The target is the immunity protein Imm1 from Actinomycetes, possibly a single domain of it: MITLAGDERHGSKTRDWEIENPGLERIARSIADLDGQRLTEISVTEDEPFRYLSIAGGPDLYLVTGESADGEILQLRDPEAGSEQVQLVCGGQMGVFERSALVTQAQAIDAVSDFLSGFPEGFGDAWSVE

The starting design is a 75-residue minibinder: RVEIEEVRVFDEDGREVEPEVLRARILEIDGNVIVSVRVRAEGRVLLAVFFRRRDEPSKELPRRVRGKTVVVRLR

Here is the predicted structure of the unmutated complex.
């Protein structure tokens, strides 16, 4: 079972939500809704085996992290991006990230598509895997 | 480096509970501390995550969560 979960923020208060067994299109809409203010983080989780992706930030750039079924820590990077500093609100907290640690909406959706398919080609070069 | 020292889970009445599922990971990206917590419990829970940098005192982040990732910037 796959669970899509996210925040809904009103000032300092948060109202979380979740949806069971979403399709890619539903997840993509949630990514598009991330605005770094009202909606700042979603996660896509499988419990057995335990694995997940987190997509945070928005509206233009996203932090994509996760954990593989083997317990590996995942981070999607954009190595062709520059080194400028970018402010991003993730899970309601402002962080400052190098641009190469962040990805576009299209890249985030592709990452979710790969996750849902179980990474059939393994992890590509854009993924940091530990 | 950062590491999790303890995760404690409380219900909305402030009583500590044993969640059905609790798994937490922590990492650092560009000086930001990112804590990912998966929790399954009845209703909403408050999460207290205690973590430290290797040479610093423990820090606490109280958080009301249901299976979500938390990003924390250390000051």
């Amino acid at each position: 079972m796959i669970t899509l979960a996210g925040d809904e923020r009103h000032g300092s208060k948060t109202r979380d939500w979740e949806i069971e067994n979403p399709g890619l299109e539903r997840i993509a809409r949630s990514i598009a809704d991330l605005d770094g203010q009202r909606l700042t983080e979603i996660s896509v989780t499988e419990d057995e085996p335990f694995r997940y992706l987190s997509i945070a930030g928005g509206p233009d750039l996203y932090l994509v992290t996760g954990e593989s079924a083997d317990g590996e820590i995942l981070q999607l990077r954009d190595p062709e991006a520059g080194s400028e500093q970018v402010q991003l609100v993730c899970g309601g907290q402002m962080g400052v990230f190098e641009r190469s640690a962040l990805v576009t909406q299209a890249q985030a959706i592709d990452a979710v598509s790969d996750f849902l398919s179980g990474f059939p080609e393994g992890f590509g070069d854009a993924w940091s895997v530990e | 480096r950062v590491e999790i020292e303890e995760v404690r889970v409380f219900d909305e009445d402030g009583r500590e509970v044993e969640p059905e599922v609790l798994r937490a990971r922590i990492l650092e990206i560009d000086g930001n501390v990112i804590v990912s917590v998966r929790v399954r419990a009845e209703g909403r829970v408050l999460l207290a995550v205690f973590f430290r940098r290797r040479d610093e005192p423990s820090k606490e982040l109280p958080r009301r969560v249901r299976g979500k990732t938390v990003v924390v910037r250390l000051r």

The site lies mostly on the target's strands and mixes acidic side chains with hydrophobic ones. At the start, binder arginines pair with target Asp47 and Glu67, while the binder's strands rest against target Phe50, Tyr52, Ile73, Cys90 and Phe97. All structures and effects described here come from a prediction model rather than from measurement, and real binding may differ. Each candidate is made from the best design so far and compared with it.

Problem: What happens when binder Arg38, in strand 3, is mutated to Glu?

Solution: The mutation is predicted to strengthen binding and is carried forward. Arg38 forms a salt bridge with target Asp47, whereas Glu38 puts a like charge beside it; both touch target Phe50. The pose shifts, bringing binder Leu27 against target Thr65 and binder Leu47 against target Thr45 and Phe50. This added packing may outweigh the less favorable charge.

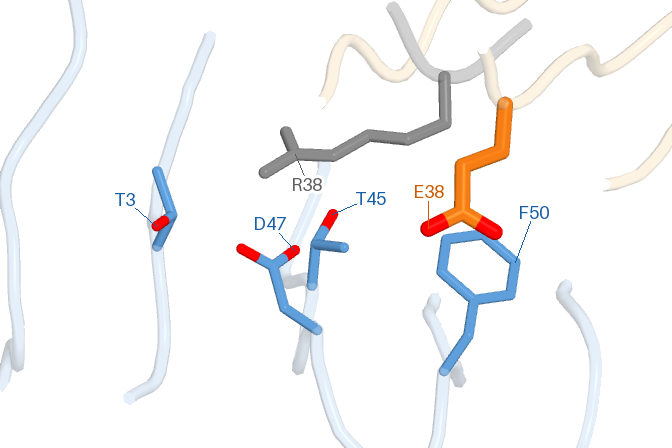
Binder Arg38 to Glu, with the old side chain gray, the new one orange, and target Thr3, Thr45, Asp47 and Phe50 blue. Throughout, dashed lines are the polar contacts of just the one model drawn; the discussion ignores those that don't recur across predictions.

Problem: How does Leu47 to Asp, in the binder's strand 4, fare?

Solution: It is predicted to weaken binding greatly. Leucine lies against target Thr45, Phe50 and Tyr52. Aspartate loses Tyr52 and sits near the target's own Asp47, and binder Ser36 loses its hydrogen bond to that tyrosine. A carboxylate probably suits this aromatic, acid-edged patch poorly.

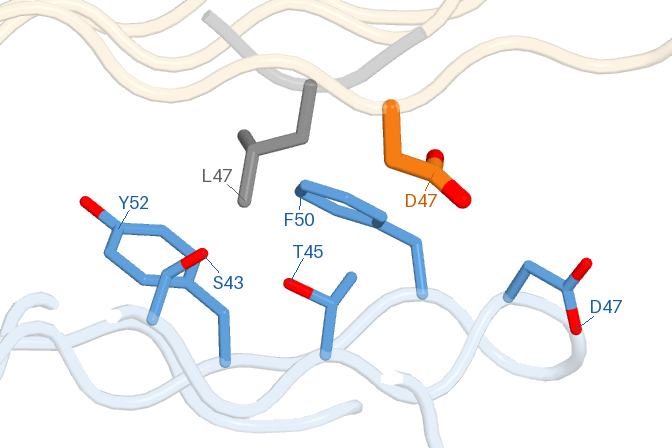
Binder Leu47 to Asp, with target Thr45, Asp47, Phe50 and Tyr52.

Problem: What follows from Glu38 to Ser in the binder's strand 3?

Solution: Binding is predicted to weaken sharply. Serine still touches target Phe50 and removes the like charge near target Asp47, which now pairs with binder Arg40. However, the pose shifts, and binder Leu47 leaves target Thr45 and Phe50. Better charge matching apparently fails to repay the lost packing.

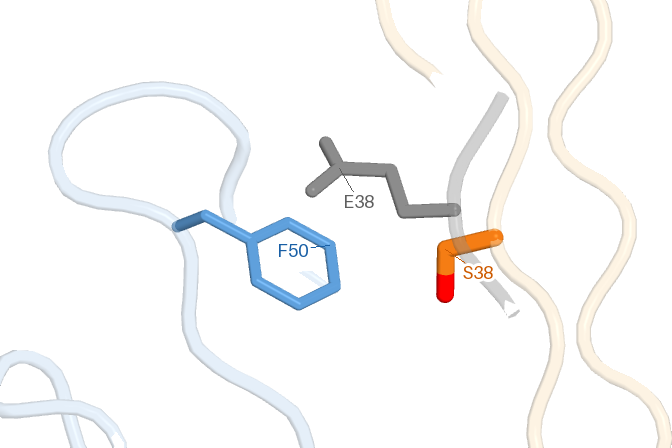
Binder Glu38 to Ser, beside target Phe50.

Problem: Binder Arg23 sits in strand 2. What does Arg23 to Pro do?

Solution: This mutation is predicted to weaken binding severely. Arginine rests on target Phe50 and forms a salt bridge with target Glu67, while the proline candidate cannot be placed reliably. Proline has no charge or backbone amide hydrogen, so it may both remove the pairing and disturb the strand.

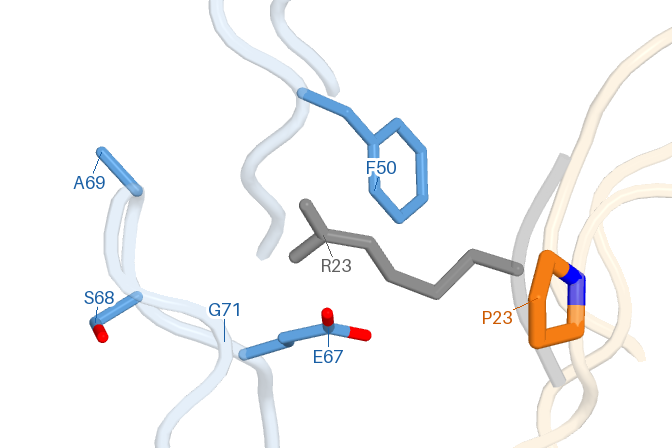
Binder Arg23 to Pro, with target Phe50, Glu67 and Gly71.

Problem: What is the effect of Glu38 to Asn in the binder's strand 3?

Solution: Asparagine is predicted to weaken binding greatly. As with serine, contact with target Phe50 survives and binder Arg40 pairs with target Asp47, but the pose moves and binder Leu47 loses target Thr45 and Phe50. Glutamate may support a better-packed arrangement than these shorter, neutral side chains do.

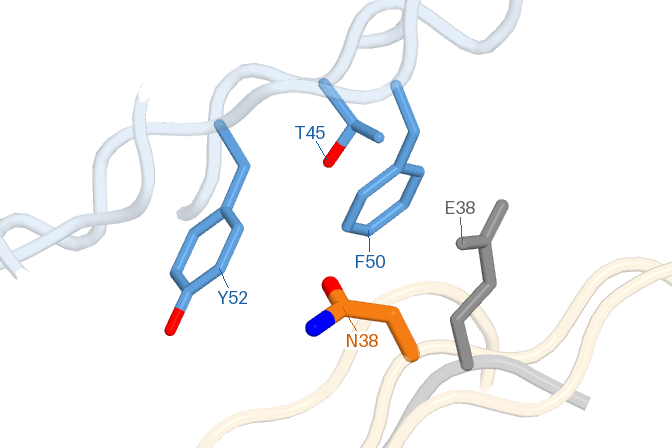
Binder Glu38 to Asn, with target Thr45, Phe50 and Tyr52.

Problem: In a binder loop, how does Arg66 to Leu change things?

Solution: It is predicted to weaken binding by a wide margin. Arg66 makes a salt bridge with target Glu18 and a backbone hydrogen bond to target Asp16. With leucine, no dependable pose emerges. A hydrophobic side chain is plausibly a poor partner for this acidic edge.

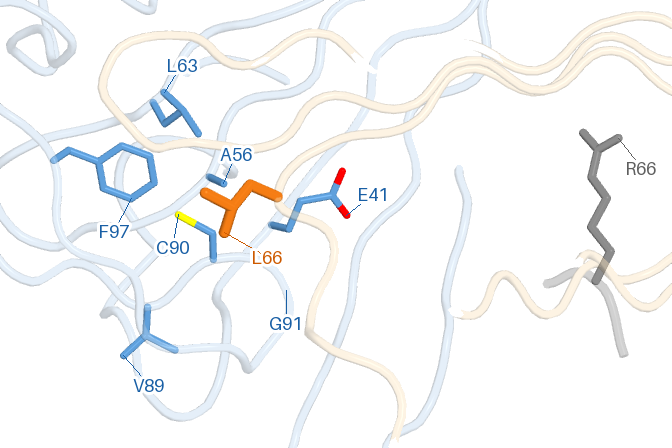
Binder Arg66 to Leu, overlaid on the earlier design's pose, with target Glu41, Leu63, Cys90 and Phe97.

Problem: What comes of Arg53 to Gln in the binder's strand 4?

Solution: Binding is predicted to weaken greatly. Arg53 only grazes target Met94 and Val96, yet the glutamine candidate's placement is uncertain. Such light contacts do not explain so large a loss.

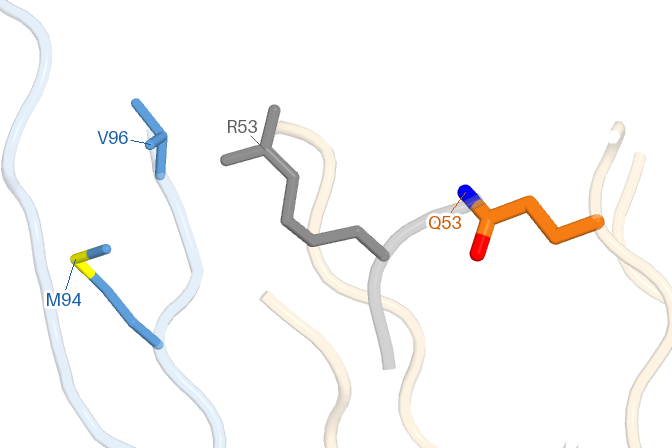
Binder Arg53 to Gln, overlaid on the earlier design's pose, with target Met94 and Val96.

Problem: How does a candidate with Arg23 to Tyr in strand 2 compare?

Solution: Tyrosine is predicted to weaken binding sharply. It keeps contact with target Phe50, but the salt bridge to target Glu67 disappears and the binder adopts a different pose. Together with the proline result, this suggests that the charge pair helps position the binder.

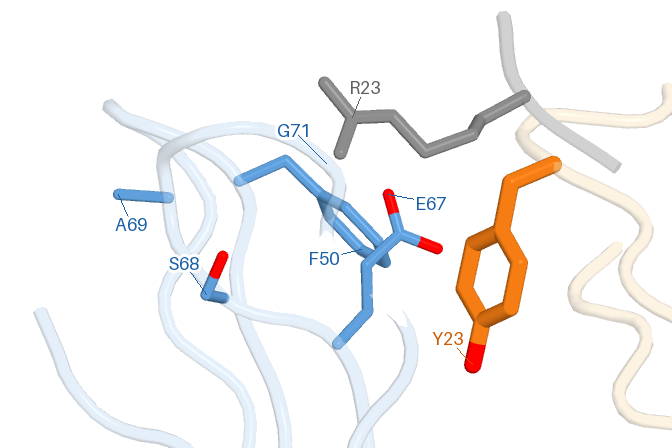
Binder Arg23 to Tyr, with target Phe50, Glu67 and Gly71.

Problem: What does Val49 to His do in the binder's strand 4?

Solution: It is predicted to weaken binding. Valine touches target Tyr52; histidine keeps that contact and also reaches target Glu41, but binder Ser36 stops packing against the tyrosine. The larger ring may crowd its neighbors, and valine's branched shape generally suits a strand better.

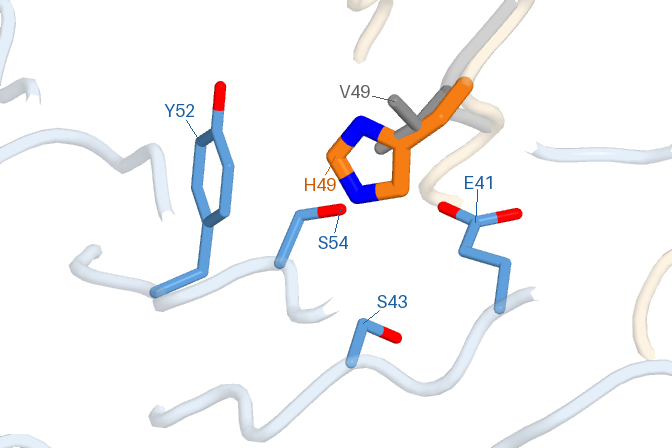
Binder Val49 to His, with target Glu41, Ser43, Tyr52 and Ser54.

Problem: Binder Leu27 lies in strand 2. What follows from Leu27 to Phe?

Solution: The mutation is predicted to weaken binding greatly. Both side chains meet target Thr65 and Ile73, but with phenylalanine the pose shifts. Binder Arg25, Ile34 and Leu47 lose their packing against target Ile73, Leu63 and Thr45, respectively. The ring seems to fit only at the expense of other contacts.

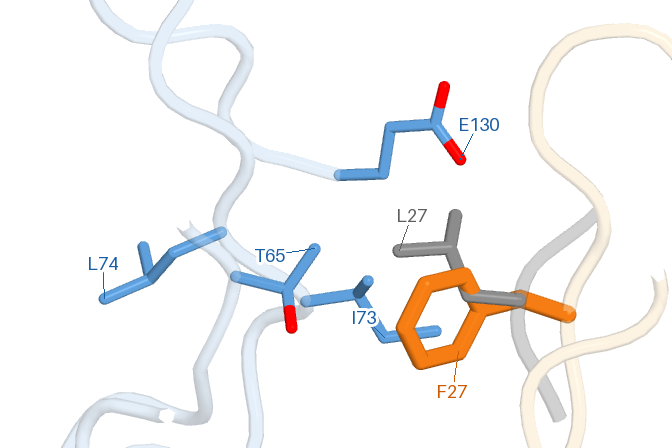
Binder Leu27 to Phe, with target Thr65, Ile73 and Leu74.

Problem: How does Arg53 to Ile, in the binder's strand 4, fare?

Solution: Isoleucine is predicted to weaken binding severely, and leaves no trustworthy pose. Arginine's faint contact with target Met94 and Val96 again offers little explanation. Since polar and hydrophobic replacements both suffer, its charge or a role in the binder's fold may matter.

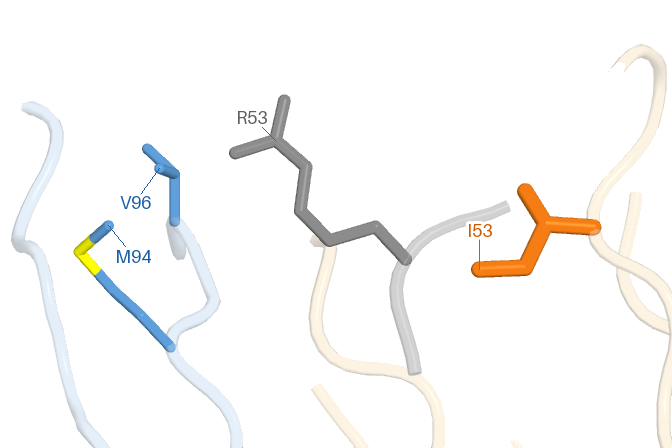
Binder Arg53 to Ile, overlaid on the earlier design's pose, with target Met94 and Val96.

Problem: What is the effect of Phe51 to His in the binder's strand 4?

Solution: Binding is predicted to strengthen, and His51 joins Glu38 in the best design so far. Phenylalanine lies against target Glu41, Ala56, Cys90, Gly91 and Gln93. Histidine gives up Ala56 and Gly91 but adds a hydrogen bond to Glu41, which binder Val49 now touches too. A polar ring probably suits this spot because it can pack while satisfying the carboxylate.

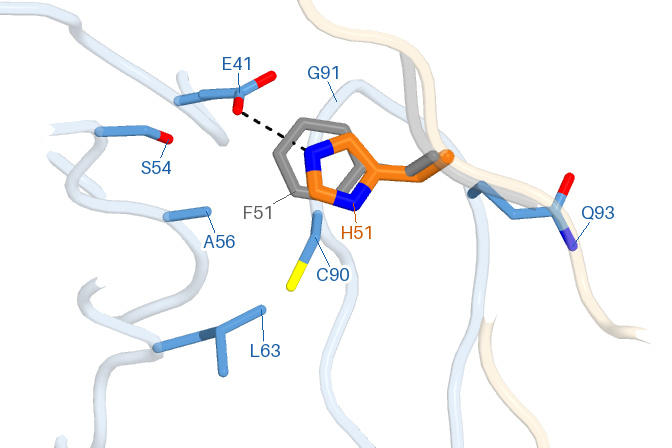
Binder Phe51 to His, with target Glu41, Ala56, Cys90, Gly91 and Gln93.

Problem: What happens with Glu6 to Arg in the binder's strand 1?

Solution: Binding is predicted to stay about the same, and the mutation is not kept. Neither side chain makes lasting contact with the target, which likely explains why reversing the charge matters so little.

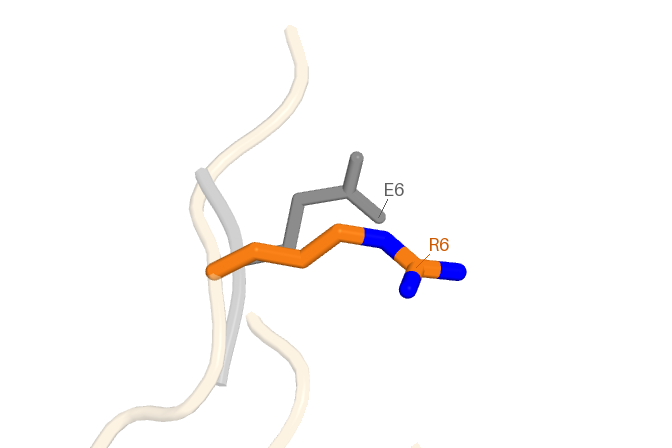
Binder Glu6 to Arg, with no target residue near enough to be drawn.

Problem: How does a candidate with Arg52 to Lys in strand 4 compare?

Solution: Lysine is predicted to strengthen binding and is carried forward. Either side chain merely brushes target Gln93, so the local contacts do not explain the gain. Elsewhere, binder Arg40 gains a hydrogen bond to the backbone of target Asp47 and a salt bridge with target Glu48, and binder Val45 settles against that aspartate. These may outweigh the packing lost by binder Arg23 and Ile34.

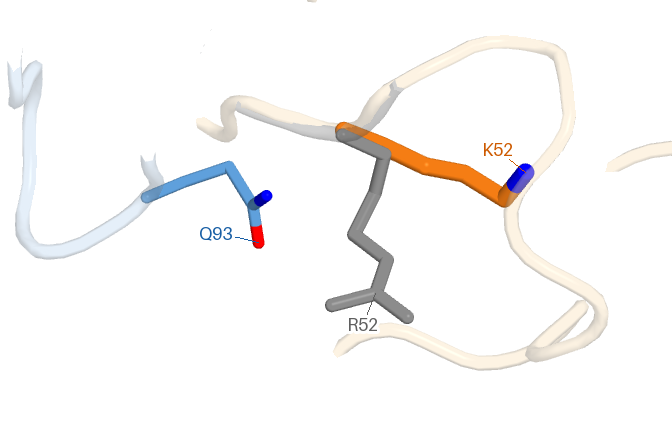
Binder Arg52 to Lys, beside target Gln93.

Problem: What does Arg66 to Glu do in the binder's loop?

Solution: It is predicted to weaken binding. Glutamate still touches target Glu18 and makes a backbone hydrogen bond to target Asp16, but the salt bridge with Glu18 becomes a meeting of like charges. That repulsion probably contributes, as may binder Arg40's lost bonds to target Asp47 and Glu48.

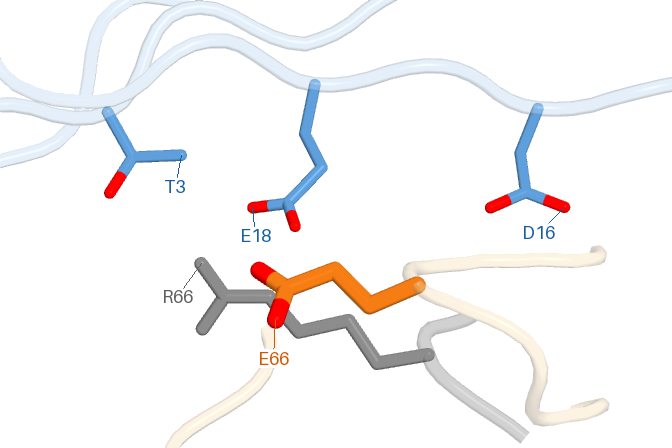
Binder Arg66 to Glu, with target Thr3, Asp16 and Glu18.

Problem: What comes of Val49 to Tyr in the binder's strand 4?

Solution: Binding is predicted to weaken greatly. Valine touches target Glu41, while tyrosine also reaches target Ser43, Tyr52 and Ser54. As with histidine here, binder Ser36 loses its packing against target Tyr52. Binder Arg25 and Arg40 also lose hydrogen bonds to the target's backbone, suggesting that extra bulk disrupts more than it adds.

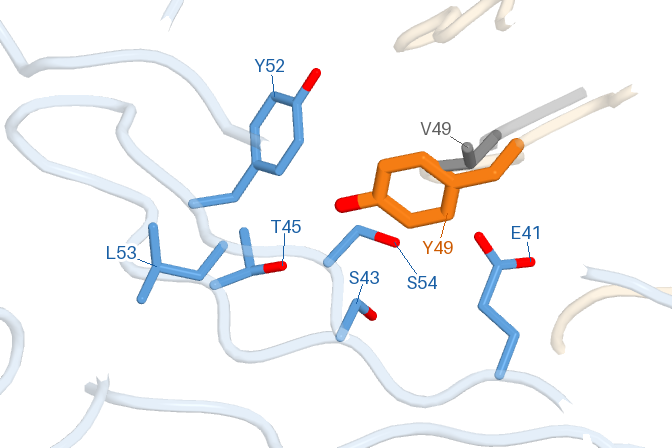
Binder Val49 to Tyr, with target Glu41, Ser43, Tyr52 and Ser54.

Problem: How does Arg66 to Ile, in the binder's loop, fare?

Solution: This mutation is predicted to weaken binding sharply. Isoleucine lies against target Asp16, Trp17 and Glu18 but cannot form arginine's salt bridge. Binder Arg44 pairs with target Glu18 instead, while binder Arg40 and Val45 lose their contacts around target Asp47. Both hydrophobic replacements cost more than glutamate does, so this position seems to favor a polar side chain, preferably a positive one.

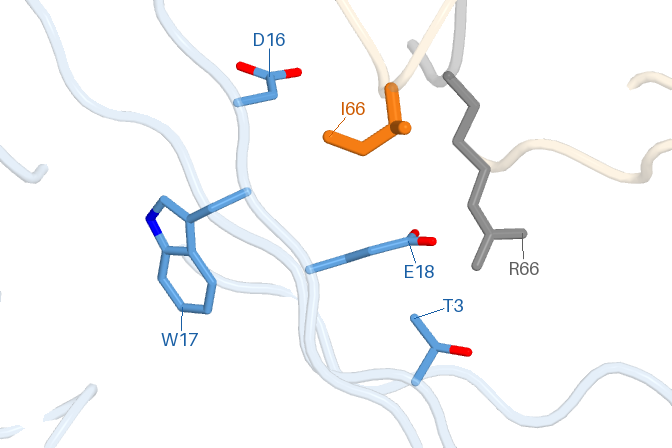
Binder Arg66 to Ile, with target Asp16, Trp17 and Glu18.

The best design overall combines Arg38 to Glu, Phe51 to His and Arg52 to Lys, which together are predicted to strengthen binding greatly over the start: RVEIEEVRVFDEDGREVEPEVLRARILEIDGNVIVSVEVRAEGRVLLAVFHKRRDEPSKELPRRVRGKTVVVRLR

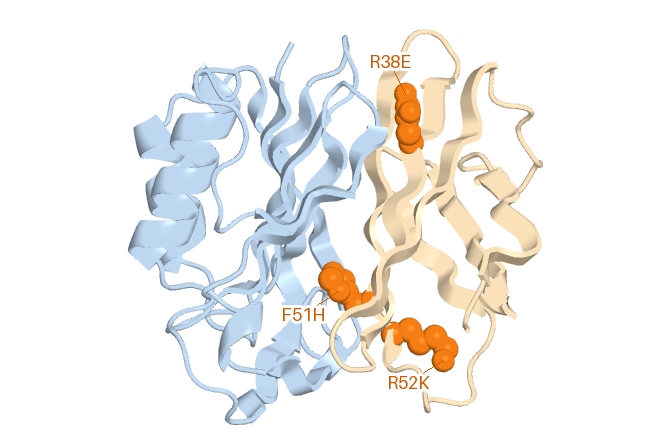
The final complex, with the target pale blue, the binder pale orange, and the mutated binder side chains Glu38, His51 and Lys52 as orange spheres.

The predictions favor a binder that meets this target's acidic residues with arginines: Arg23 and Arg25 for target Glu67, Arg40 for target Glu48, Arg63 for target Asp16 and Glu41, and Arg66 for target Glu18. Binder position 38 is the exception, where glutamate beside target Phe50 does better than arginine, serine or asparagine. At binder position 51, they favor histidine, a ring that can hydrogen-bond to target Glu41.

For packing, the predictions favor modest aliphatic side chains: binder Leu27 on target Thr65 and Ile73, binder Leu47 on target Tyr52, and binder Val49 on target Glu41. Binder Ile29, Asp30 and Asn32 around target Phe97, and binder Ser36 at target Tyr52, also carry the modelled interface, though no candidate tests them. Binder Lys52 and Arg53 are preferred despite scant contact.

The binder changes to avoid, by these predictions, are rings at positions 27 and 49, aspartate at 47, short neutral side chains at 38, and loss of arginine at 23, 53 or 66. An added contact or a better charge match is worth judging by what it does to the rest of the interface.